# Designing a minibinder for a Bacilli nucleotidyltransferase domain-containing protein

The target is a nucleotidyltransferase domain-containing protein from Bacilli.

Target sequence, possibly one domain of the protein: MNNYKFNEFINIARKLNDLDIIPMLMGSVGLEVVTGKSWESQDLDIHVPGDKRGWEVPPELSIFKWDEIMNVMTSMGYRLIDLHEHEFSKDGLSVEFGIIDTLPEFAGIQLEELEIHQREDVKLYLLNPKQYLCV

Starting minibinder: DDEEKYYRIRRKARNIFKYVFEAYLAYLLFYLEEGGEFNDEIVKRFFYKKDILEDRFIKMVLKAGDDFDVKEFIELIKEELKKVIKEFLQ

The predicted pose of the binder on its target:
């Protein structure tokens, strides 16, 4: 199990919790965490609160508290490399932000079914693979 | 402007493809667990298909423009990913 990317997610999530944001870990790293299987996972995919219209909204406005999130990421040594994808990079690790509020329409994930998990002092949501478009 | 429109459409198509792909990745992972043997090479091959298919579907939506049918787009992606999984599991 490659824990280095999950540990980085936890470091980011801790700072996001200070902004009253409970992030959701998704993508291939999220699937590795929830299934216990291991492969060469890709970038971190972090979903946060935002406008459910997603891409219909300018990228500076689609994610709530975007300026604060940018300050957190740059304080950790990340650079914004793609505003349209909300993508940051540090030392070859890419972190991309998605929008929790788009998940019901486009992934079939019901927001009321999200469960808060706790790791140390950090609150987070984890991907539930049974909730995807299979519903 | 054309540049902003391009990025907006590309983002929409990419995110929709990503969610459908992840759903089918989850399905593949559960099937391999039920079938007995996890093989990360099958998962790696599925990810290689991701890059090819993502580019193809994004280009398709870029030609269609803002008014593309989201439900139809999702179904087209599902059909292609089903075919890919069936080929890998034979």
């Amino acid at each position: 199990m490659n824990n280095y990317k999950f540990n980085e997610f936890i470091n980011i999530a801790r700072k996001l919790n200070d902004l009253d944001i409970i992030p959701m870990l998704m993508g291939s790293v999220g699937l590795e965490v929830v299934t216990g299987k291991s492969w060469e996972s890709q970038d971190l995919d972090i979903h946060v609160p935002g406008d459910k219209r997603g891409w219909e909204v300018p990228p500076e406005l689609s994610i709530f508290k975007w300026d604060e999130i940018m300050n957190v990421m740059t304080s950790m040594g990340y650079r914004l490399i793609d505003l349209h994808e909300h993508e940051f990079s540090k030392d070859g690790l890419s972190v991309e932000f998605g929008i929790i509020d788009t998940l019901p329409e486009f992934a079939g994930i019901q927001l009321e079914e999200l469960e808060i998990h706790q790791r140390e002092d950090v609150k987070l949501y984890l991907l539930n693979p049974k909730q995807y478009l299979c519903v | 402007d054309d540049e902003e429109k391009y990025y907006r459409i590309r983002r929409k198509a990419r995110n929709i493809f990503k969610y459908v792909f992840e759903a089918y990745l989850a399905y593949l992972l559960f099937y391999l667990e039920e079938g007995g043997e996890f093989n990360d090479e099958i998962v790696k091959r599925f990810f290689y298909k991701k890059d090819i298919l993502e580019d193809r579907f994004i280009k398709m939506v870029l030609k269609a423009g803002d008014d593309f049918d989201v439900k139809e787009f999702i179904e087209l992606i599902k059909e292609e990913l089903k075919k890919v999984i069936k080929e890998f599991l034979q």

All structures and binding outcomes here are computer predictions, not measurements.

## E22R

What does arginine do in place of Glu22, in the binder's first helix?

It is expected to hurt binding severely, and the variant cannot be placed on the target with confidence. Glu22 lies against the target's Gly27 and Tyr132, near the like-charged Asp45. Reversing the charge looks attractive, but the site may not accommodate a long, positive side chain. The starting design remains the template, the best design so far and the basis for the next variant.

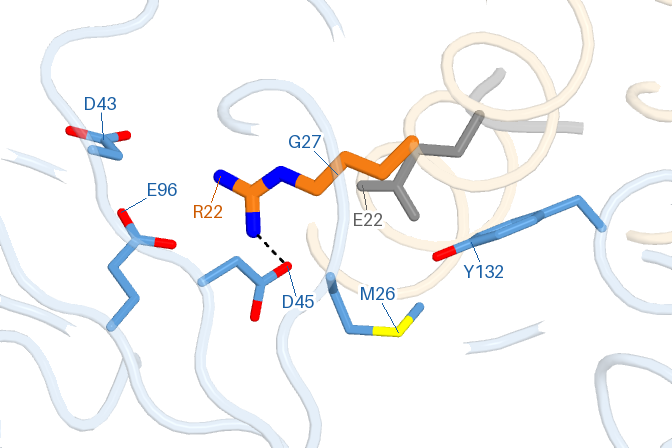
E22R near target Gly27, Asp45 and Tyr132, with the old side chain gray, the new one orange and target residues blue. These views use one predicted model apiece and draw its polar contacts as dashes; a bond that most other predictions lack is treated as absent in the text.

## D40K

How does the binder fare when Asp40, in its second helix, becomes lysine?

This substitution is expected to help. Asp40 only grazes the target's Ser38 and Trp39, whereas lysine rests against Trp39 and forms a salt bridge with target Glu40. Its hydrocarbon stem and positive tip plausibly suit a loop with an aromatic ring beside an acid. Farther off, binder Arg11 and Lys12 pick up target Pro59 and Phe106, respectively. D40K joins the template.

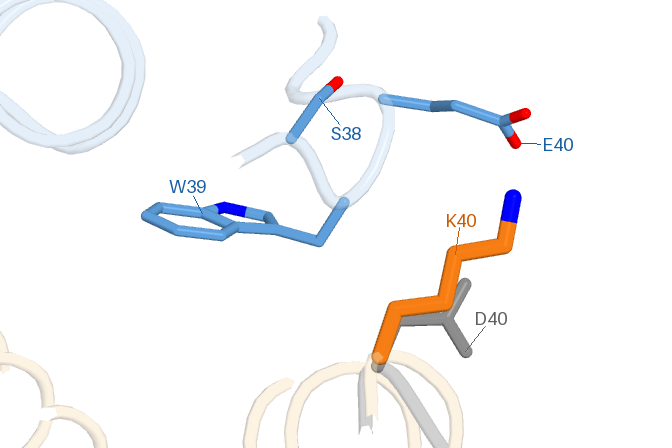
D40K beside target Ser38, Trp39 and Glu40.

## A23N

Can asparagine stand in for Ala23 in the binder's first helix?

A large loss of binding is predicted, with no reliable bound arrangement. Ala23 sets its methyl group against the target's Val135. A larger, polar amide probably fits poorly in this close, nonpolar contact. The template keeps alanine.

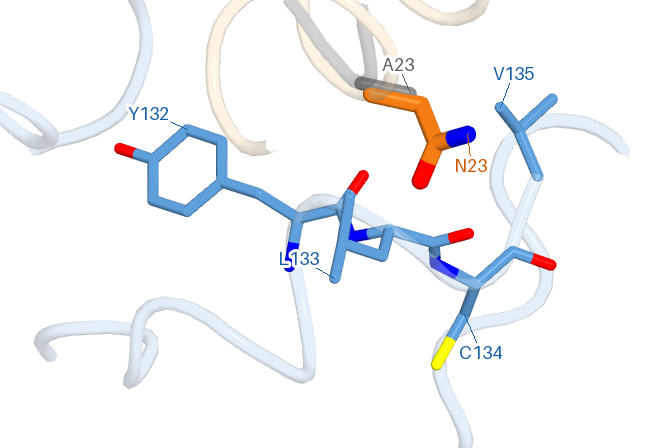
A23N near target Leu133 and Val135, with the variant overlaid on the template's pose.

## Y27N

What follows from replacing the binder's Tyr27, one helical turn along, with asparagine?

The change is expected to hurt badly, and the variant's position on the target is uncertain. Tyr27 merely brushes target Leu133, too little contact to explain the result. The ring may support the binder's own fold, or asparagine may unsettle the helix. Tyr27 stays.

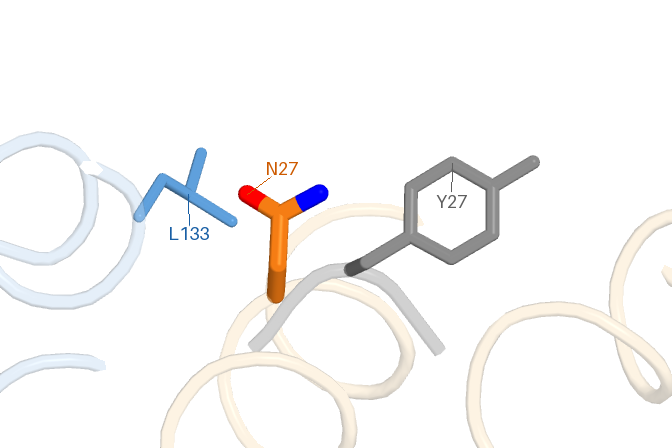
Y27N near target Leu133, with the variant overlaid on the template's pose.

## F47M

What happens when methionine replaces Phe47 in the binder's second helix?

Methionine is expected to help binding. Both side chains touch the target's Ser28 and Trp39, so the contacts give no clear reason, though a flexible chain may settle against tryptophan more easily than a rigid ring. Elsewhere, binder Arg10 gains a salt bridge with target Asp82, while the contacts with Pro59 and Phe106 that came with D40K disappear. The template now carries D40K and F47M.

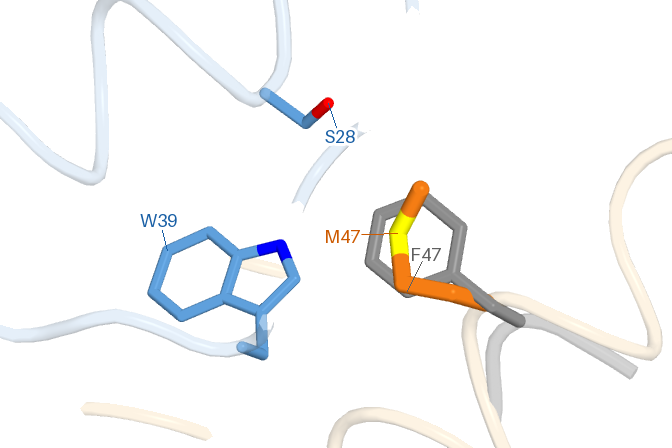
F47M beside target Ser28 and Trp39.

## E75K

Does reversing the charge of Glu75, in the binder's third helix, matter?

Predicted binding is essentially unchanged. Neither glutamate nor lysine makes lasting contact with the target, so the charge presumably has no partner to attract or repel. The substitution is not kept.

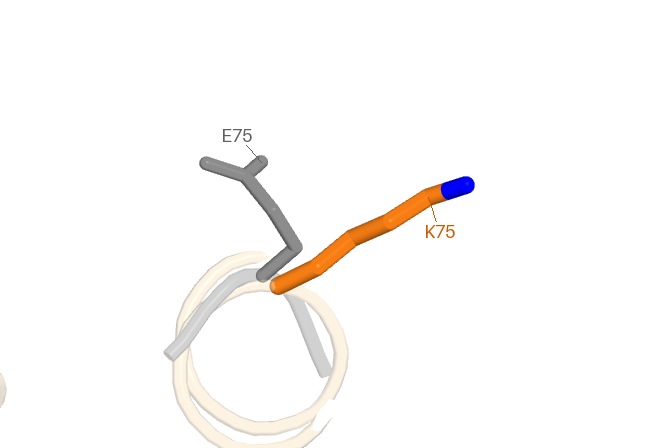
E75K, with no target residue close enough to be drawn.

## I16G

What is the effect of reducing Ile16, in the binder's first helix, to glycine?

Removing the side chain is expected to hurt. Ile16 leans on the target's Phe106, while glycine has no stable contact. The likely cost is lost hydrophobic packing, perhaps compounded by glycine's tendency to loosen helices. The template retains isoleucine.

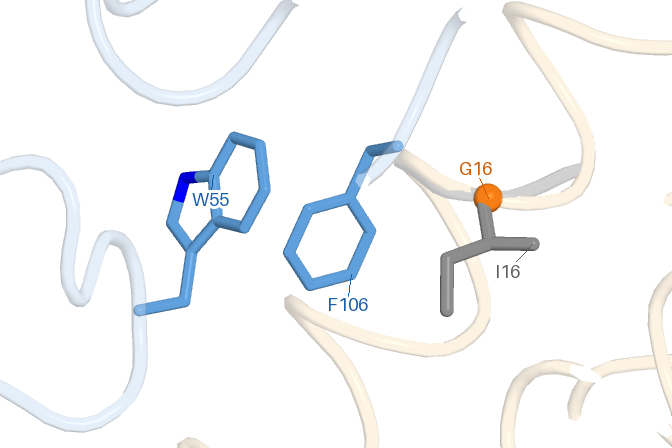
I16G near target Trp55 and Phe106.

## F38E

How does glutamate perform in place of Phe38, in the loop between the binder's first two helices?

Weaker binding is expected. Phe38 covers the target's Lys37, Ser38 and Trp39, but glutamate holds none of them, despite the lysine's opposite charge. Binder Leu29 gains a backbone hydrogen bond to target Lys37, while the binder-to-target contacts Arg10–Asp82, Ala23–Val135 and Lys40–Trp39 are lost. This loop seems to favor a broad ring over a charge, and Phe38 remains.

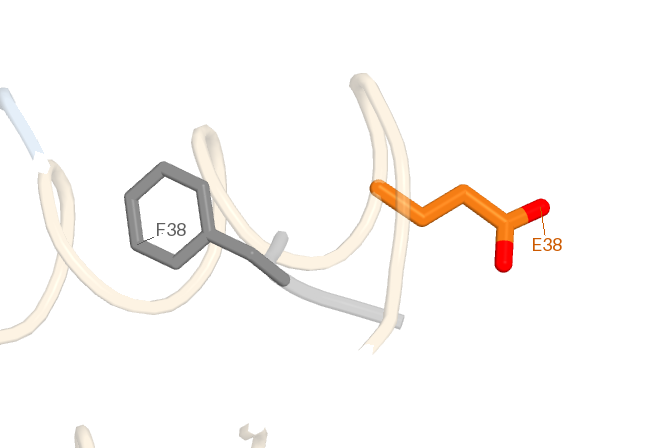
F38E, with the old binder overlaid on the new pose and no target residue close enough to be drawn.

## Y27G

What if the binder's Tyr27 becomes glycine?

This is expected to hurt, though less drastically than asparagine. Position 27 still skims target Leu133, and the distant salt bridge from binder Arg10 to target Asp82 drops out. Local contacts again explain little, but both results would fit a role for tyrosine in holding the binder's shape. The template is unchanged.

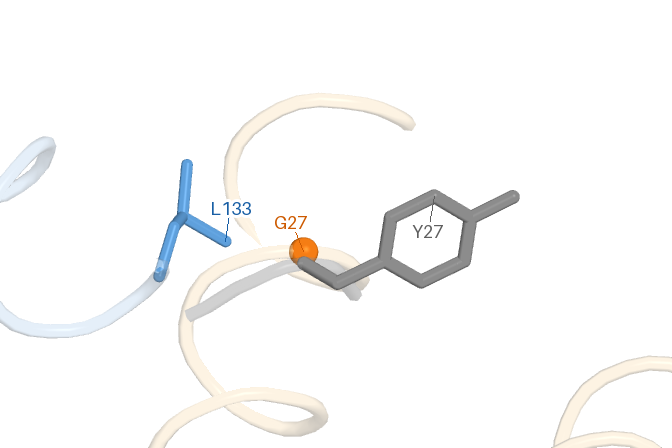
Y27G near target Leu133.

## Y19I

How does isoleucine compare with Tyr19 in the binder's first helix?

The variant is predicted to bind less well. Tyr19 nestles among the target's Met26, Leu103, Phe106 and Ala107 and hydrogen-bonds to His47 and Thr102. Isoleucine keeps Phe106 and Ala107 and adds Val135, but gives up the rest, including the hydrogen bonds. Binder Arg11 also loses its packing with target Trp55, as does Ile16 with Phe106. The pocket appears to need tyrosine's reach and polar tip, so Tyr19 stays.

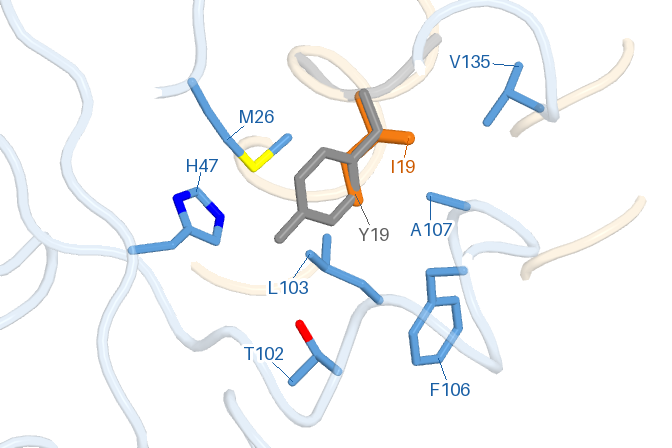
Y19I among target Met26, His47, Thr102, Leu103, Phe106, Ala107 and Val135.

## F38W

What does tryptophan bring at position 38 of the binder's loop?

It is expected to make little difference. Like phenylalanine, it lies against the target's Lys37 and Trp39, although it no longer covers Ser38. An aromatic face seems sufficient here, with no reward for extra size. The template keeps Phe38.

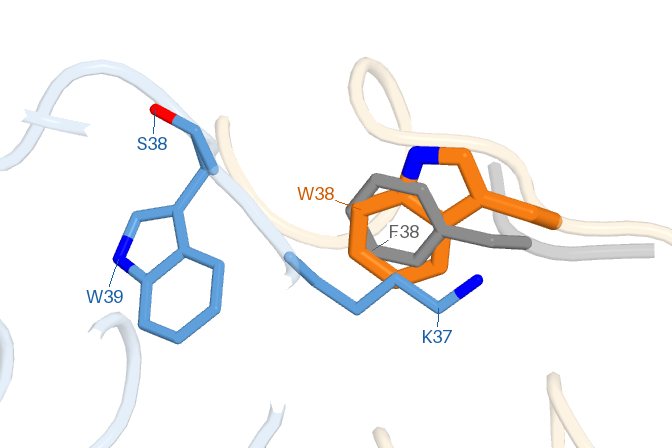
F38W beside target Lys37, Ser38 and Trp39.

## A23V

How does the binder respond to valine in place of Ala23?

Valine is expected to hurt a great deal. It keeps alanine's contact with target Val135 and adds Leu133, and binder Glu22 gains a hydrogen bond to the backbone of target Gly27. These gains do not account for the outcome. Since polar asparagine and nonpolar valine both fare badly, size may be the problem, along with their weaker preference for helices. Ala23 is retained.

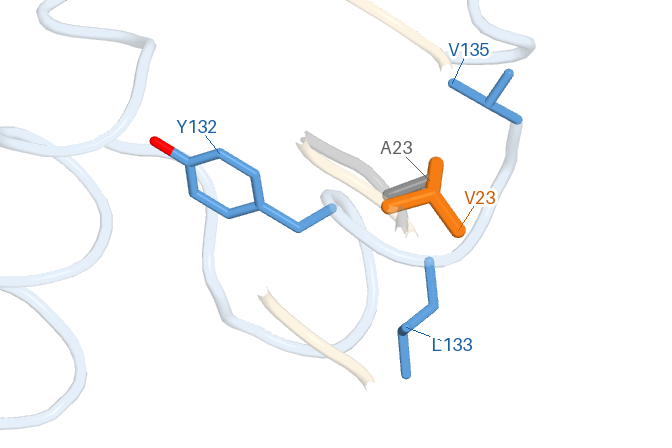
A23V beside target Tyr132, Leu133 and Val135.

## A26D

What comes of putting aspartate at Ala26 in the binder's first helix?

Predicted binding falls sharply, and no trustworthy pose emerges. Ala26 tucks against the target's Leu31 and Leu133. Aspartate would probably crowd these leucines and bury a charge with nothing to balance it. Alanine stays in the template.

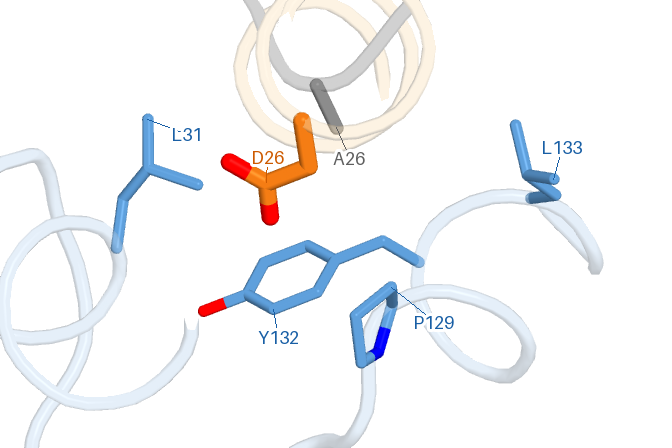
A26D near target Leu31, Pro129, Tyr132 and Leu133.

## Y19W

What happens with tryptophan in place of the binder's Tyr19?

The larger ring is expected to hurt. It keeps the target's Met26, Phe106 and Ala107, reaches Ile109, Leu127 and Val135, and hydrogen-bonds to the backbone of Cys134. Binder Arg8 and Val20 also gain target Trp55 and Val135, respectively. However, packing with Leu103 and the hydrogen bonds to His47 and Thr102 vanish, just as with isoleucine. That shared loss suggests these particular partners matter more than broader contact. Tyr19 is kept.

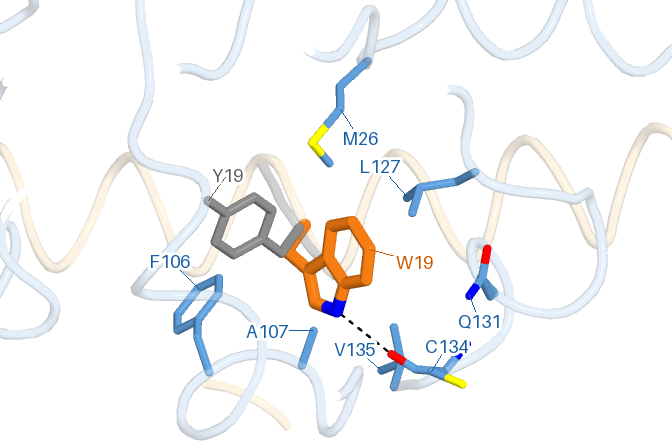
Y19W among target Met26, Phe106, Ala107, Leu127, Cys134 and Val135.

## F38Y

Does adding a hydroxyl to the binder's Phe38 change anything?

Tyrosine is expected neither to help nor to hurt appreciably. It stays against target Lys37 and trades packing with Ser38 and Trp39 for a hydrogen bond to the Ser38 backbone. Binder Lys40 also comes to rest against target Glu40. The exchanges apparently balance, consistent with a site that accepts various aromatic rings. The template is left as it is.

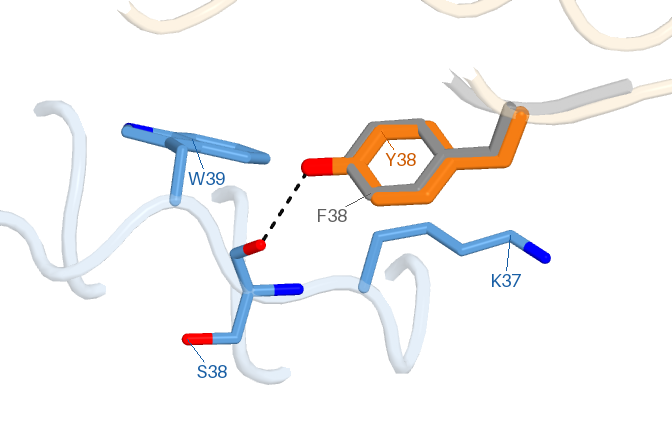
F38Y beside target Lys37, Ser38 and Trp39.

## R11H

What is the result of swapping Arg11, in the binder's first helix, for histidine?

The prediction hardly moves. Arg11 lies against the target's Trp55 and His84, hydrogen-bonding to the Trp55 backbone and to His84. Histidine instead lies against Trp55 and Glu85, bonding to Glu85 and the His84 backbone. Binder Arg8 shifts its packing from target Glu56 to Trp55, and the binder-to-target contacts Tyr19–Thr102 and Ala23–Val135 lapse. This site seems open to alternative polar contacts. Arg11 remains.

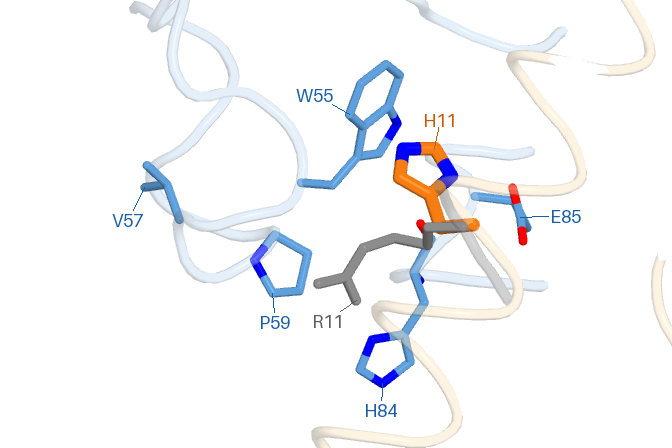
R11H near target Trp55, His84 and Glu85.

## R8K

How does lysine compare with Arg8, early in the binder's first helix?

The two are expected to bind about equally well. Each runs alongside the target's Glu56 and forms a salt bridge with it, so either long, positive side chain appears to serve. The template keeps arginine.

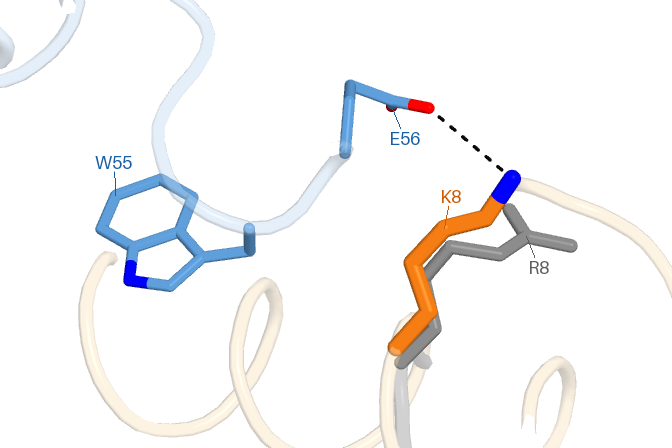
R8K beside target Trp55 and Glu56.

## E22I

What does isoleucine do in place of the binder's Glu22?

No real change in binding is expected. Isoleucine keeps the target's Gly27 and Tyr132, adds Ser28 and Leu31, and removes the like-charge pairing with Asp45. Meanwhile, binder Arg10 loses its salt bridge with target Asp82. The negative charge thus looks dispensable, suggesting that arginine's difficulty lies in its own length or charge. Glu22 stays.

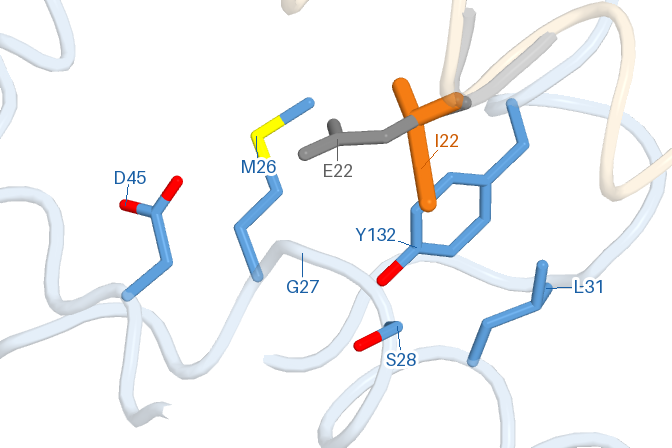
E22I among target Gly27, Ser28, Leu31, Asp45 and Tyr132.

## R11Q

How does glutamine fare at the binder's position 11?

It is expected to leave binding about where it is. Glutamine retains packing with target Trp55 and His84, with a hydrogen bond to the His84 backbone replacing arginine's bonds. Binder Arg8 and Val20 gain target Trp55 and Val135, respectively, while Arg10 loses Asp82 and Ala23 loses Val135. As with histidine, packing and hydrogen bonding seem to suffice without a full positive charge. The substitution is not carried forward.

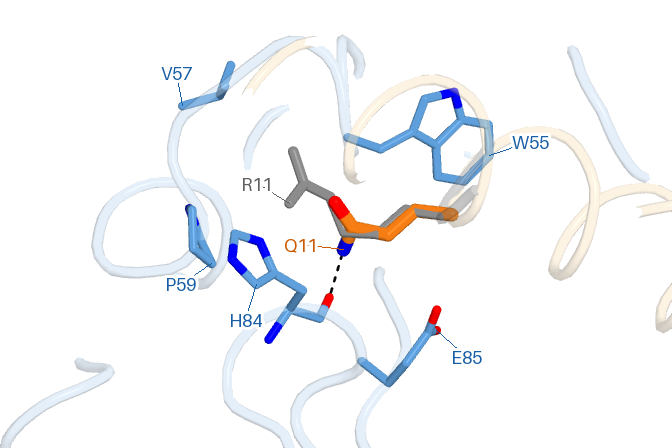
R11Q near target Trp55, His84 and Glu85.

## The final design

The best design overall carries D40K and F47M. It is predicted to bind far better than the starting design, and its interface is modelled with confidence.

Final sequence: DDEEKYYRIRRKARNIFKYVFEAYLAYLLFYLEEGGEFNKEIVKRFMYKKDILEDRFIKMVLKAGDDFDVKEFIELIKEELKKVIKEFLQ

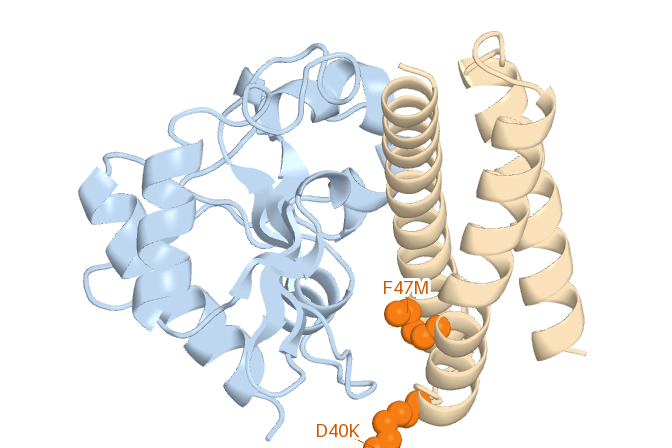
The final complex, with the target pale blue, the binder pale orange and the side chains that differ from the start as orange spheres.

## What this target wants from a binder

The predictions favor a long first helix that is basic near its beginning and largely hydrophobic farther along. The binder's Arg8, Arg10, Lys12, Arg14 and Lys18 face the target's acidic Asp45, Glu56, Asp82, Glu85 and Glu96. Lysine serves equally at position 8, and position 11, beside target Trp55 and His84, accepts arginine, histidine or glutamine.

The middle of that helix is more selective. Tyrosine is favored at position 19, where it combines packing with hydrogen bonds to target His47 and Thr102, and isoleucine at 16 supplies bulk against target Phe106. Small alanines suit positions 23 and 26, facing target Leu31, Leu133 and Val135. Tyr27 is worth keeping despite its faint contact, while position 22 tolerates glutamate or isoleucine.

Around the target's Lys37–Glu40 loop, the predictions favor an aromatic ring at binder position 38, lysine at 40 to meet Trp39 and Glu40, and methionine at 47 against Ser28 and Trp39.

They argue against arginine at 22, larger residues at 23, acids at 26 or 38, glycine at 16, and the replacements tried for Tyr19 and Tyr27. Extra contacts alone do not ensure better predicted binding, and a charge swap away from the interface, as at 75, offers no expected gain.